# Minibinder design against a DUF1934 family protein

The binder covered a face built mostly of β-strands on a DUF1934 family protein from Lactobacillales. Aromatic and aliphatic side chains lay there among polar and charged ones, with loops at the margins.

Target sequence: MQLSEKEIEIVAHEAVATSFVIERFDVPEQLSSLMFRLDVSDHPIDIALIYDSQYNLRAELTGISSKKRFIISEDEMIASNGTKVGTIPAGEWLMALQIAGKPQDKHWACRYTIEGFRSDDII

Starting 64-residue minibinder: SNMNVDDVKETLDSDAAAGVPESKKRELREQVDKVDDAWEAGASKGVMRSLDRKLIDLVVHIFF

Backbone model:
């Protein structure tokens, strides 16, 4: 089931050390996995961090330069590298996206989709 | 919501931070200073990434 689909903008300023965006999305009960698709234009994401509704870090990914797909899951056979295996608590989750370095472009765009799966959806 | 280091500083000094314990405000201010100092000193991409990761983690746990 689709949980979120957005196009977002990170505005970088040359005089400022760090720019990031924090995105919120709601996760319903009884999901076993989340699939993330990021589509990055022009400037890579240096860090992507995903926090669950209990504020536990569930994913840390670096160097996302174009299209990236990854899965957070309670099943270690399905979970992507850079994610923490564990249950998928319902509630509000956070995705932090950050550009490091001195920007030459003032605007950076990322499109993303987040999909949820139940255990029987994957089998 | 777009944020930068200056936005974090501004939030810390605003009414939005009024309910935050002073020890947590101090911890975040110290991390902001580390990020700014390393940036001004021309720190490597790896050093900046490590500092930025901790900055974001503090922002998440303090304001969210």

The binder's N-terminal segment formed backbone hydrogen bonds with the target strand carrying Thr18, Phe20 and Ile22. Its third helix crossed target Ile47, Leu49, Tyr51 and Gln98, while its second helix reached the loop at target Ala17. All structures and outcomes came from computational assessment of the interface, with nothing measured in the laboratory. Each trial modified the best design so far, called the parent, and all mutations were in the binder.

## Trial 1: Ser1Ala

Ser1, at the N-terminus, shared a backbone hydrogen bond with target Ile22. With alanine there, the design was about as likely to bind, by the model, and the parent was kept. The bond persisted, as expected of an interaction that needs no side chain.

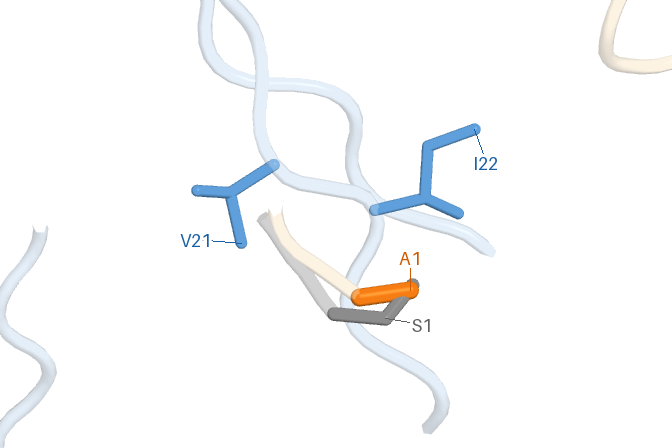
Ser1Ala near target Val21 and Ile22, with the old side chain gray, the new one orange and target residues blue. In every panel, a dashed line is a polar contact in that particular model; some don't hold up in repeat predictions, and the text doesn't count them.

## Trial 2: Asp36Asn

Asp36, in helix 2, only grazed target Ala17. Its neutral counterpart, asparagine, proved superior by the score and was carried forward. Asn36 made the same marginal contact, and binder Asp52 lost its hydrogen bond to target Thr18. Removing a negative charge may have helped, but the contacts did not explain the gain.

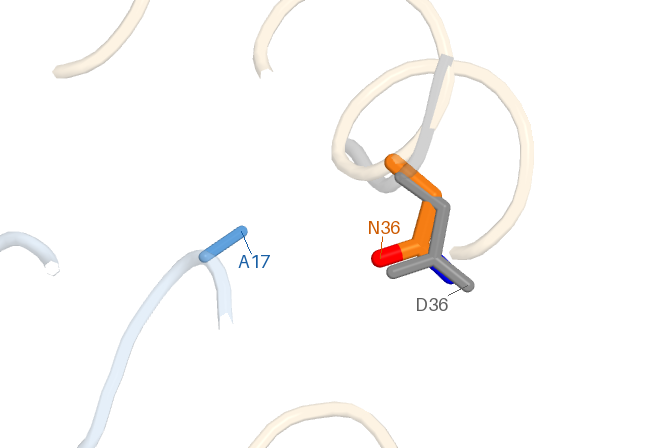
Asp36Asn beside target Ala17.

## Trial 3: Asp6Glu

This mutation lengthened an acidic side chain in helix 1 that lay just within reach of target Val16. The score was essentially unchanged, so Asp6 stayed. Glu6 remained equally peripheral, suggesting that the extra methylene found nothing useful to touch.

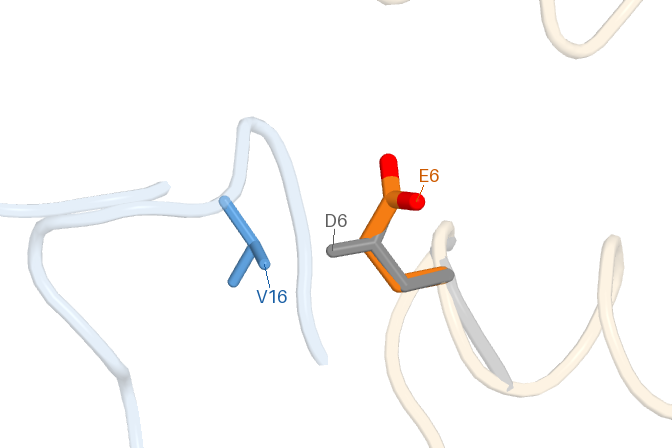
Asp6Glu beside target Val16.

## Trial 4: Val35Phe, Trp39Phe and Arg53Lys

In helix 2, Val35 brushed target Ala17 and Thr18, and Trp39 rested against target Val16, Ala17 and Lys102. Arg53, in helix 3, contacted target Leu49 and formed a salt bridge with Glu60. By the model, the triple mutant was far less likely to bind, and it was dropped.

No reliable placement on the target emerged, so the new contacts were unknown. Crowding at position 35, a smaller ring at 39 or loss of the guanidinium at 53 could each have contributed.

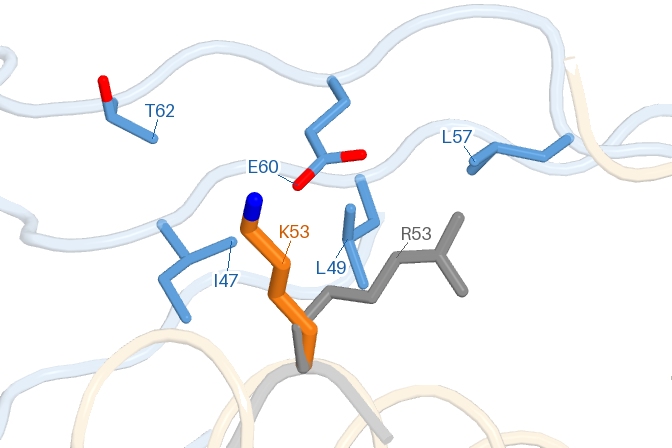
Arg53Lys, with the variant overlaid on the parent's pose, near target Leu49, Glu60 and Thr62.

## Trial 5: Asp57Trp

Asp57, in helix 3, was hydrogen-bonded to target Tyr51. Substituting tryptophan gave a design inferior by the score, and aspartate was retained. The indole leaned against Tyr51 without that bond, and binder Arg49 lost its salt bridge to target Asp46. Nonpolar contact apparently did not repay the polar interactions given up.

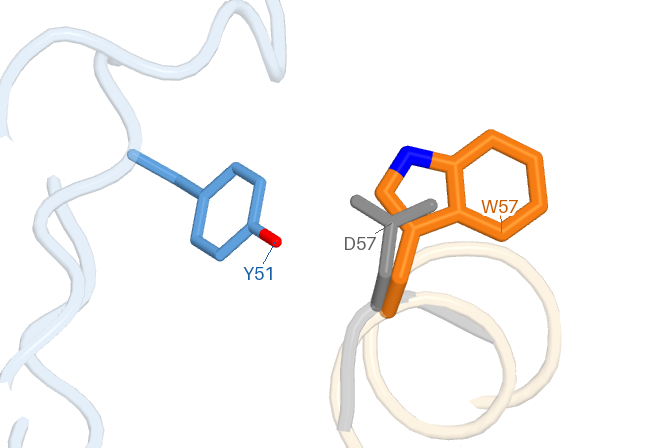
Asp57Trp beside target Tyr51.

## Trial 6: Ile56Tyr

Ile56 sat in helix 3 against target Phe20, Leu49 and Gln98. The model rated the tyrosine variant much less likely to bind, and the parent stood. Tyr56 kept those neighbors, added contact with target Thr18 and hydrogen-bonded to both Thr18 and Gln98. These additions did not account for the loss. Possibly the large ring strained a site suited to isoleucine, or burying its hydroxyl cost more than the bonds returned.

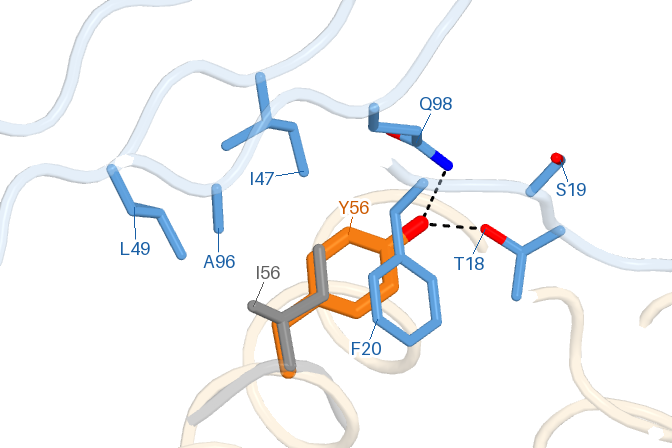
Ile56Tyr among target Thr18, Phe20, Leu49 and Gln98.

## Trial 7: Asn4Glu, Leu55Lys and Val59Ile

Asn4, in the N-terminal loop, lay against target Val16 and Ser19. In helix 3, Leu55 skimmed target Thr18 and Phe20, and Val59 contacted Phe20. The combination was far inferior by the score and was discarded.

Glu4 only grazed Phe20, Lys55 hydrogen-bonded to Thr18, and Ile59 stayed on Phe20. Losses elsewhere included the backbone bond from binder Val5 to target Thr18. New charges near the Phe20 ring may have disturbed the strand pairing, though no mutation was tested alone.

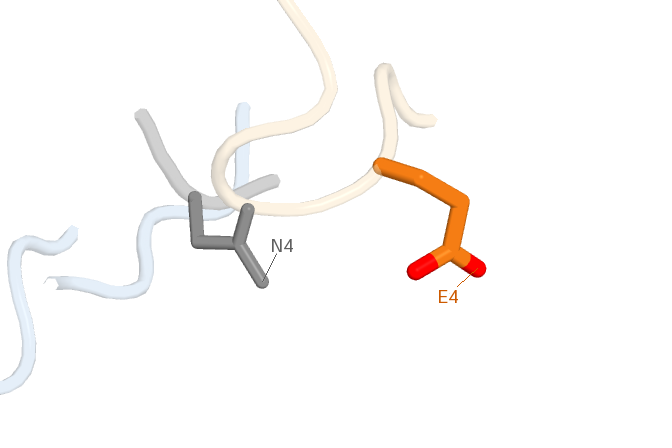
Asn4Glu, with the parent overlaid on the variant's pose and no target residue close enough to draw.

## Trial 8: Asn2Gly, Asp52Asn and Leu55Met

Asn2, in the N-terminal loop, hydrogen-bonded to the backbone of target Glu9. In helix 3, Asp52 contacted target Thr18 and Gln98, with a hydrogen bond to the latter, while Leu55 lightly touched Thr18 and Phe20. Together the mutations made binding more likely, by the model, and all three entered the parent.

Gly2 gave up the Glu9 bond, Asn52 kept both neighbors without the hydrogen bond, and Met55 settled against Phe20. Better coverage of that ring by flexible methionine, or removal of the charge at 52, could have helped, but the effects were not separated.

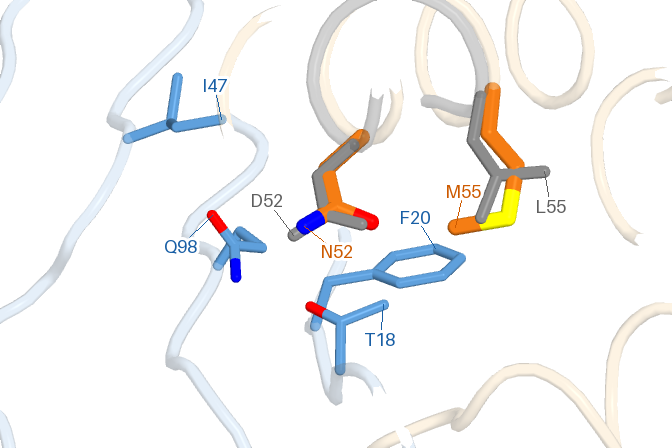
Asp52Asn and Leu55Met near target Thr18, Phe20, Ile47 and Gln98.

## Trial 9: Ser1Arg, Met3Ile and Met48Leu

Ser1 now only brushed target Val21 and Glu23. Nearby, Met3 held target Phe20 through both packing and a backbone hydrogen bond, and Met48, in helix 3, grazed target Ala17. This variant scored as inferior and was not kept.

Arg1 gained a salt bridge with Glu23, Ile3 preserved both Phe20 interactions, and Leu48 had no consistent target contact. The cause was unclear from the contacts, although an exposed salt bridge at a mobile terminus is often worth little.

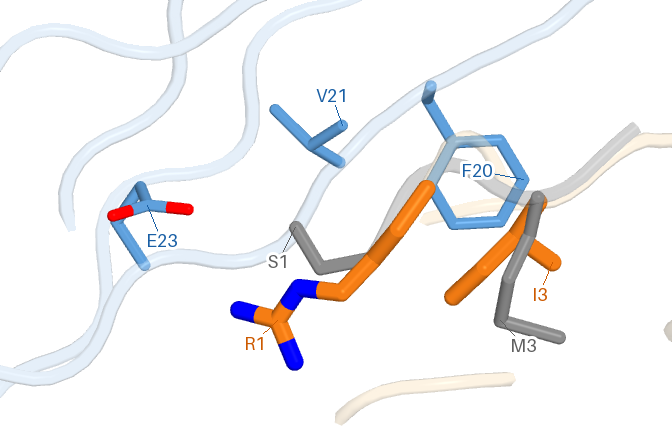
Met3Ile and Ser1Arg along target Phe20, Val21 and Glu23.

## Trial 10: Asn4Val, Val60Leu and Phe64Trp

Asn4 contacted target Val16, and Val60, in helix 3, met target Tyr51 and Leu94. The C-terminal Phe64 lay against target Ile22, Arg24 and Leu94, with a backbone hydrogen bond to Tyr55. Binding became far less likely, by the model, so the parent remained.

Val4 made only faint contacts, Leu60 exchanged Leu94 for Ile22, and Trp64 left Ile22 while adding contacts with target Tyr55 and Glu92. The strand pairing also slipped by two residues, joining binder Met3 to target Ile22 and binder Val5 to target Phe20. That shift may have been costly, whichever mutation caused it.

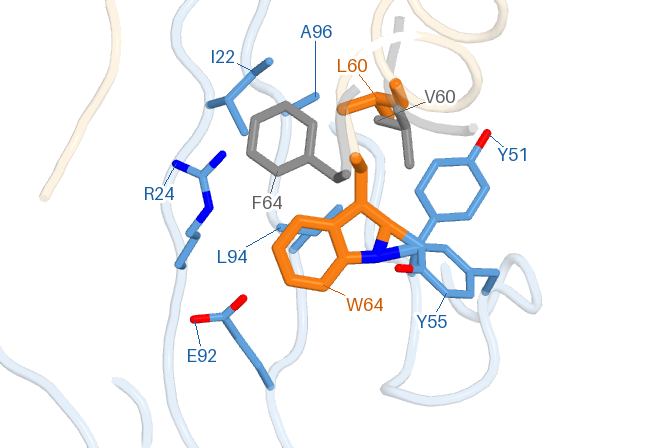
Phe64Trp and Val60Leu among target Ile22, Arg24, Tyr51, Tyr55 and Leu94.

## Trial 11: His61Trp

Late in helix 3, His61 rested on target Tyr51 and hydrogen-bonded to the backbone of target Tyr55. Tryptophan was inferior by the score and was set aside. Trp61 found no lasting contact with the target, and binder Val60 lost touch with target Leu94. The indole was probably too large to take the imidazole's place.

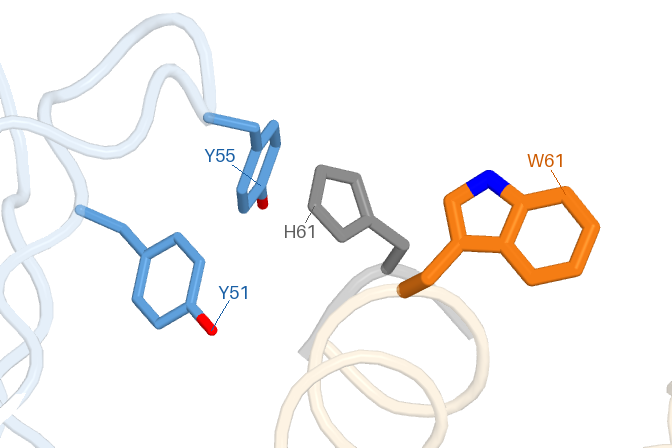
His61Trp near target Tyr51 and Tyr55.

## Trial 12: Val5Ile, Asn52Tyr and His61Arg

Val5, at the start of helix 1, skimmed target Ala17 and Thr18. Asn52 lay against target Thr18 and Gln98, and His61 engaged target Tyr51 and Tyr55. The score marked this set as far inferior, and none of it was retained.

Ile5 scarcely reached Thr18, Tyr52 kept the same neighbors, and Arg61 preserved the Tyr55 bond but left Tyr51. Binder Ile56 also lost contact with Gln98. Crowding by Tyr52 and reduced packing at 61 were both plausible causes.

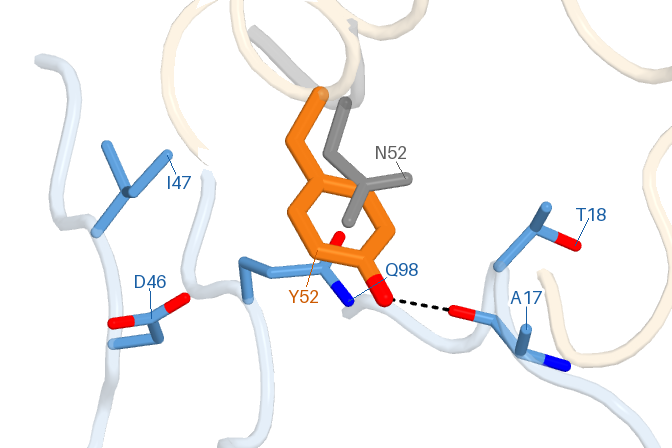
Asn52Tyr near target Thr18, Ile47 and Gln98.

## Trial 13: Val5Pro

Val5, with its faint contacts to target Ala17 and Thr18, was next changed alone. Proline made the design more likely to bind, by the model, and joined the parent. Pro5 sat against Thr18, while binder Trp39 gained contact with target Val16 and binder Phe64 packed against target Tyr55. Proline is well suited to the start of a helix and may have steadied this junction beside the target strand.

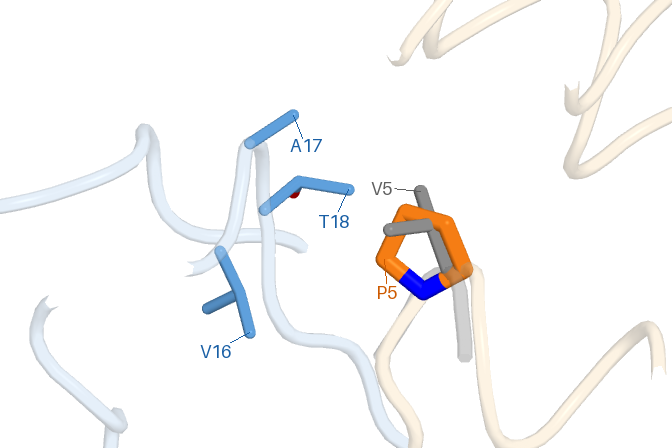
Val5Pro beside target Val16, Ala17 and Thr18.

## Trial 14: Asp57Tyr

Asp57 still held its hydrogen bond to target Tyr51. By the score, tyrosine was an inferior replacement, and the parent was unchanged. Tyr57 hardly touched Tyr51 and made no such bond. As with tryptophan, an aromatic ring seemed a poor substitute for the short carboxylate.

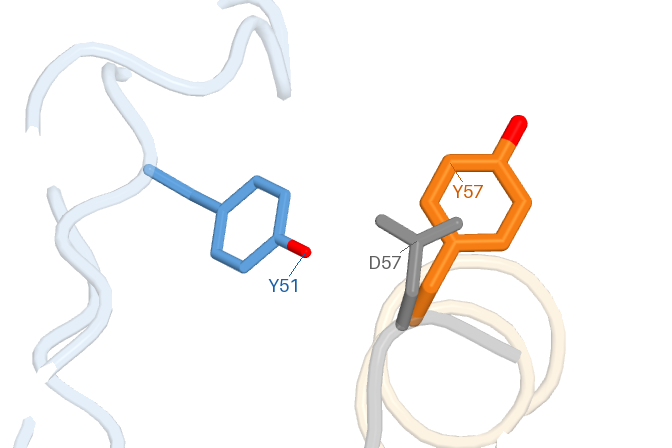
Asp57Tyr beside target Tyr51.

## Trial 15: Gly2Asn

Gly2 lay at the fringe of target Ile10, Phe20 and Val21. Restoring the original asparagine left the modelled likelihood of binding about level, and glycine stayed. Asn2 contacted Ile10, while binder Val59 lost contact with Phe20. The reversal suggested that the gain in trial 8 owed more to Asp52Asn, Leu55Met or both.

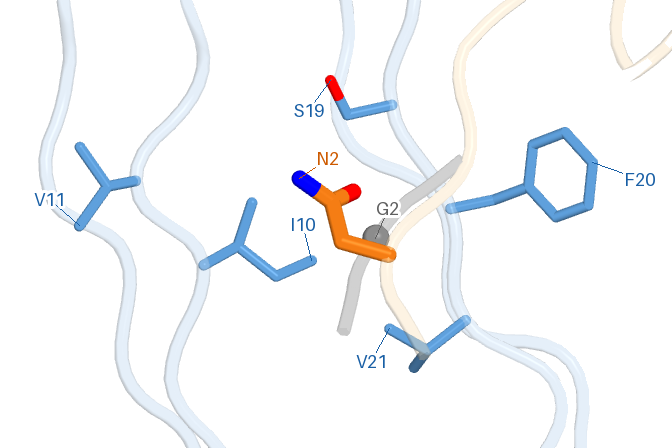
Gly2Asn near target Ile10, Phe20 and Val21.

## Trial 16: Asp57Leu

Leucine, similar in shape but nonpolar, replaced the aspartate bonded to target Tyr51. The variant was far less likely to bind, by the model, and was rejected. Leu57 only grazed Tyr51, and binder His61 lost its hold on both target Tyr51 and Tyr55. Every replacement at 57 had removed the hydrogen bond, a likely shared cause, and the disruption of His61 may have deepened this loss.

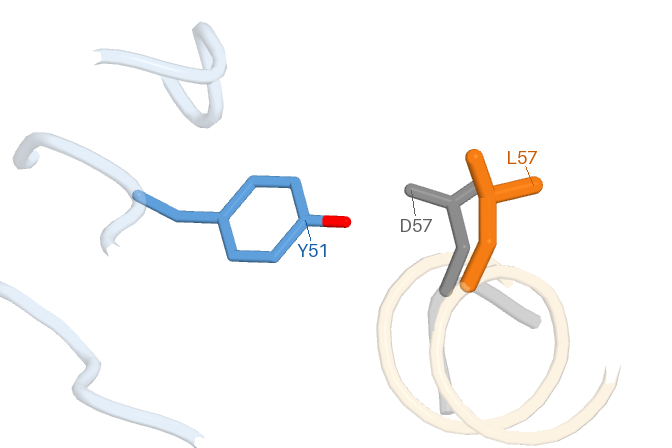
Asp57Leu beside target Tyr51.

## Trial 17: Met55Gln

Met55 lay against target Phe20. Glutamine, of similar length but polar, came out inferior by the score, so methionine was kept. Gln55 barely reached the ring, and binder Pro5 and Asn52 lost their packing with target Thr18, although Asn52 gained a hydrogen bond there. The aromatic surface probably favored a nonpolar partner, consistent with the Lys55 variant in trial 7.

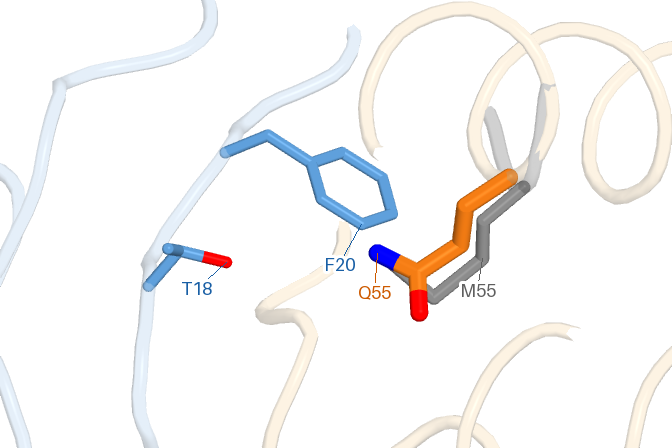
Met55Gln near target Thr18 and Phe20.

## The resulting design

The best design came from trial 13 and carried Asn2Gly, Val5Pro, Asp36Asn, Asp52Asn and Leu55Met. By the model, it was far more likely to bind than the starting design, and its interface was predicted with confidence.

Final sequence: SGMNPDDVKETLDSDAAAGVPESKKRELREQVDKVNDAWEAGASKGVMRSLNRKMIDLVVHIFF

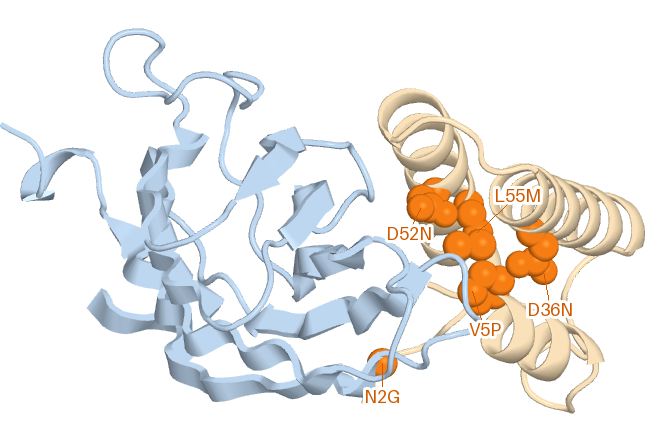
The whole final complex, with the target pale blue, the binder pale orange and side chains that differ from the start as orange spheres.

## What this target wants from a binder

The predictions favored nonpolar coverage of target Phe20, supplied by binder Met3, Val8, Met55, Ile56 and Val59, with backbone pairing at Met3. Single mutations supported a compact aliphatic residue at 56, a nonpolar one at 55, proline at 5 and neutral asparagine over aspartate at 36. Asparagine at 52 was favored only as part of a combination.

Around target Tyr51 and Tyr55, the predictions favored modestly sized hydrogen-bonding side chains, namely binder Asp57 and His61. The interface also retained packing by binder Trp39, Val60 and Phe64, and salt bridges from binder Arg49 and Arg53 to target Asp46 and Glu60, respectively. None of those five binder residues was tested alone.

The modelled results argued against tyrosine at 56, tryptophan at 61, aromatic or aliphatic replacements at 57 and polar residues at 55. Modest changes at binder positions 1, 2 and 6 made little difference, and extra contacts alone did not reliably improve predicted binding.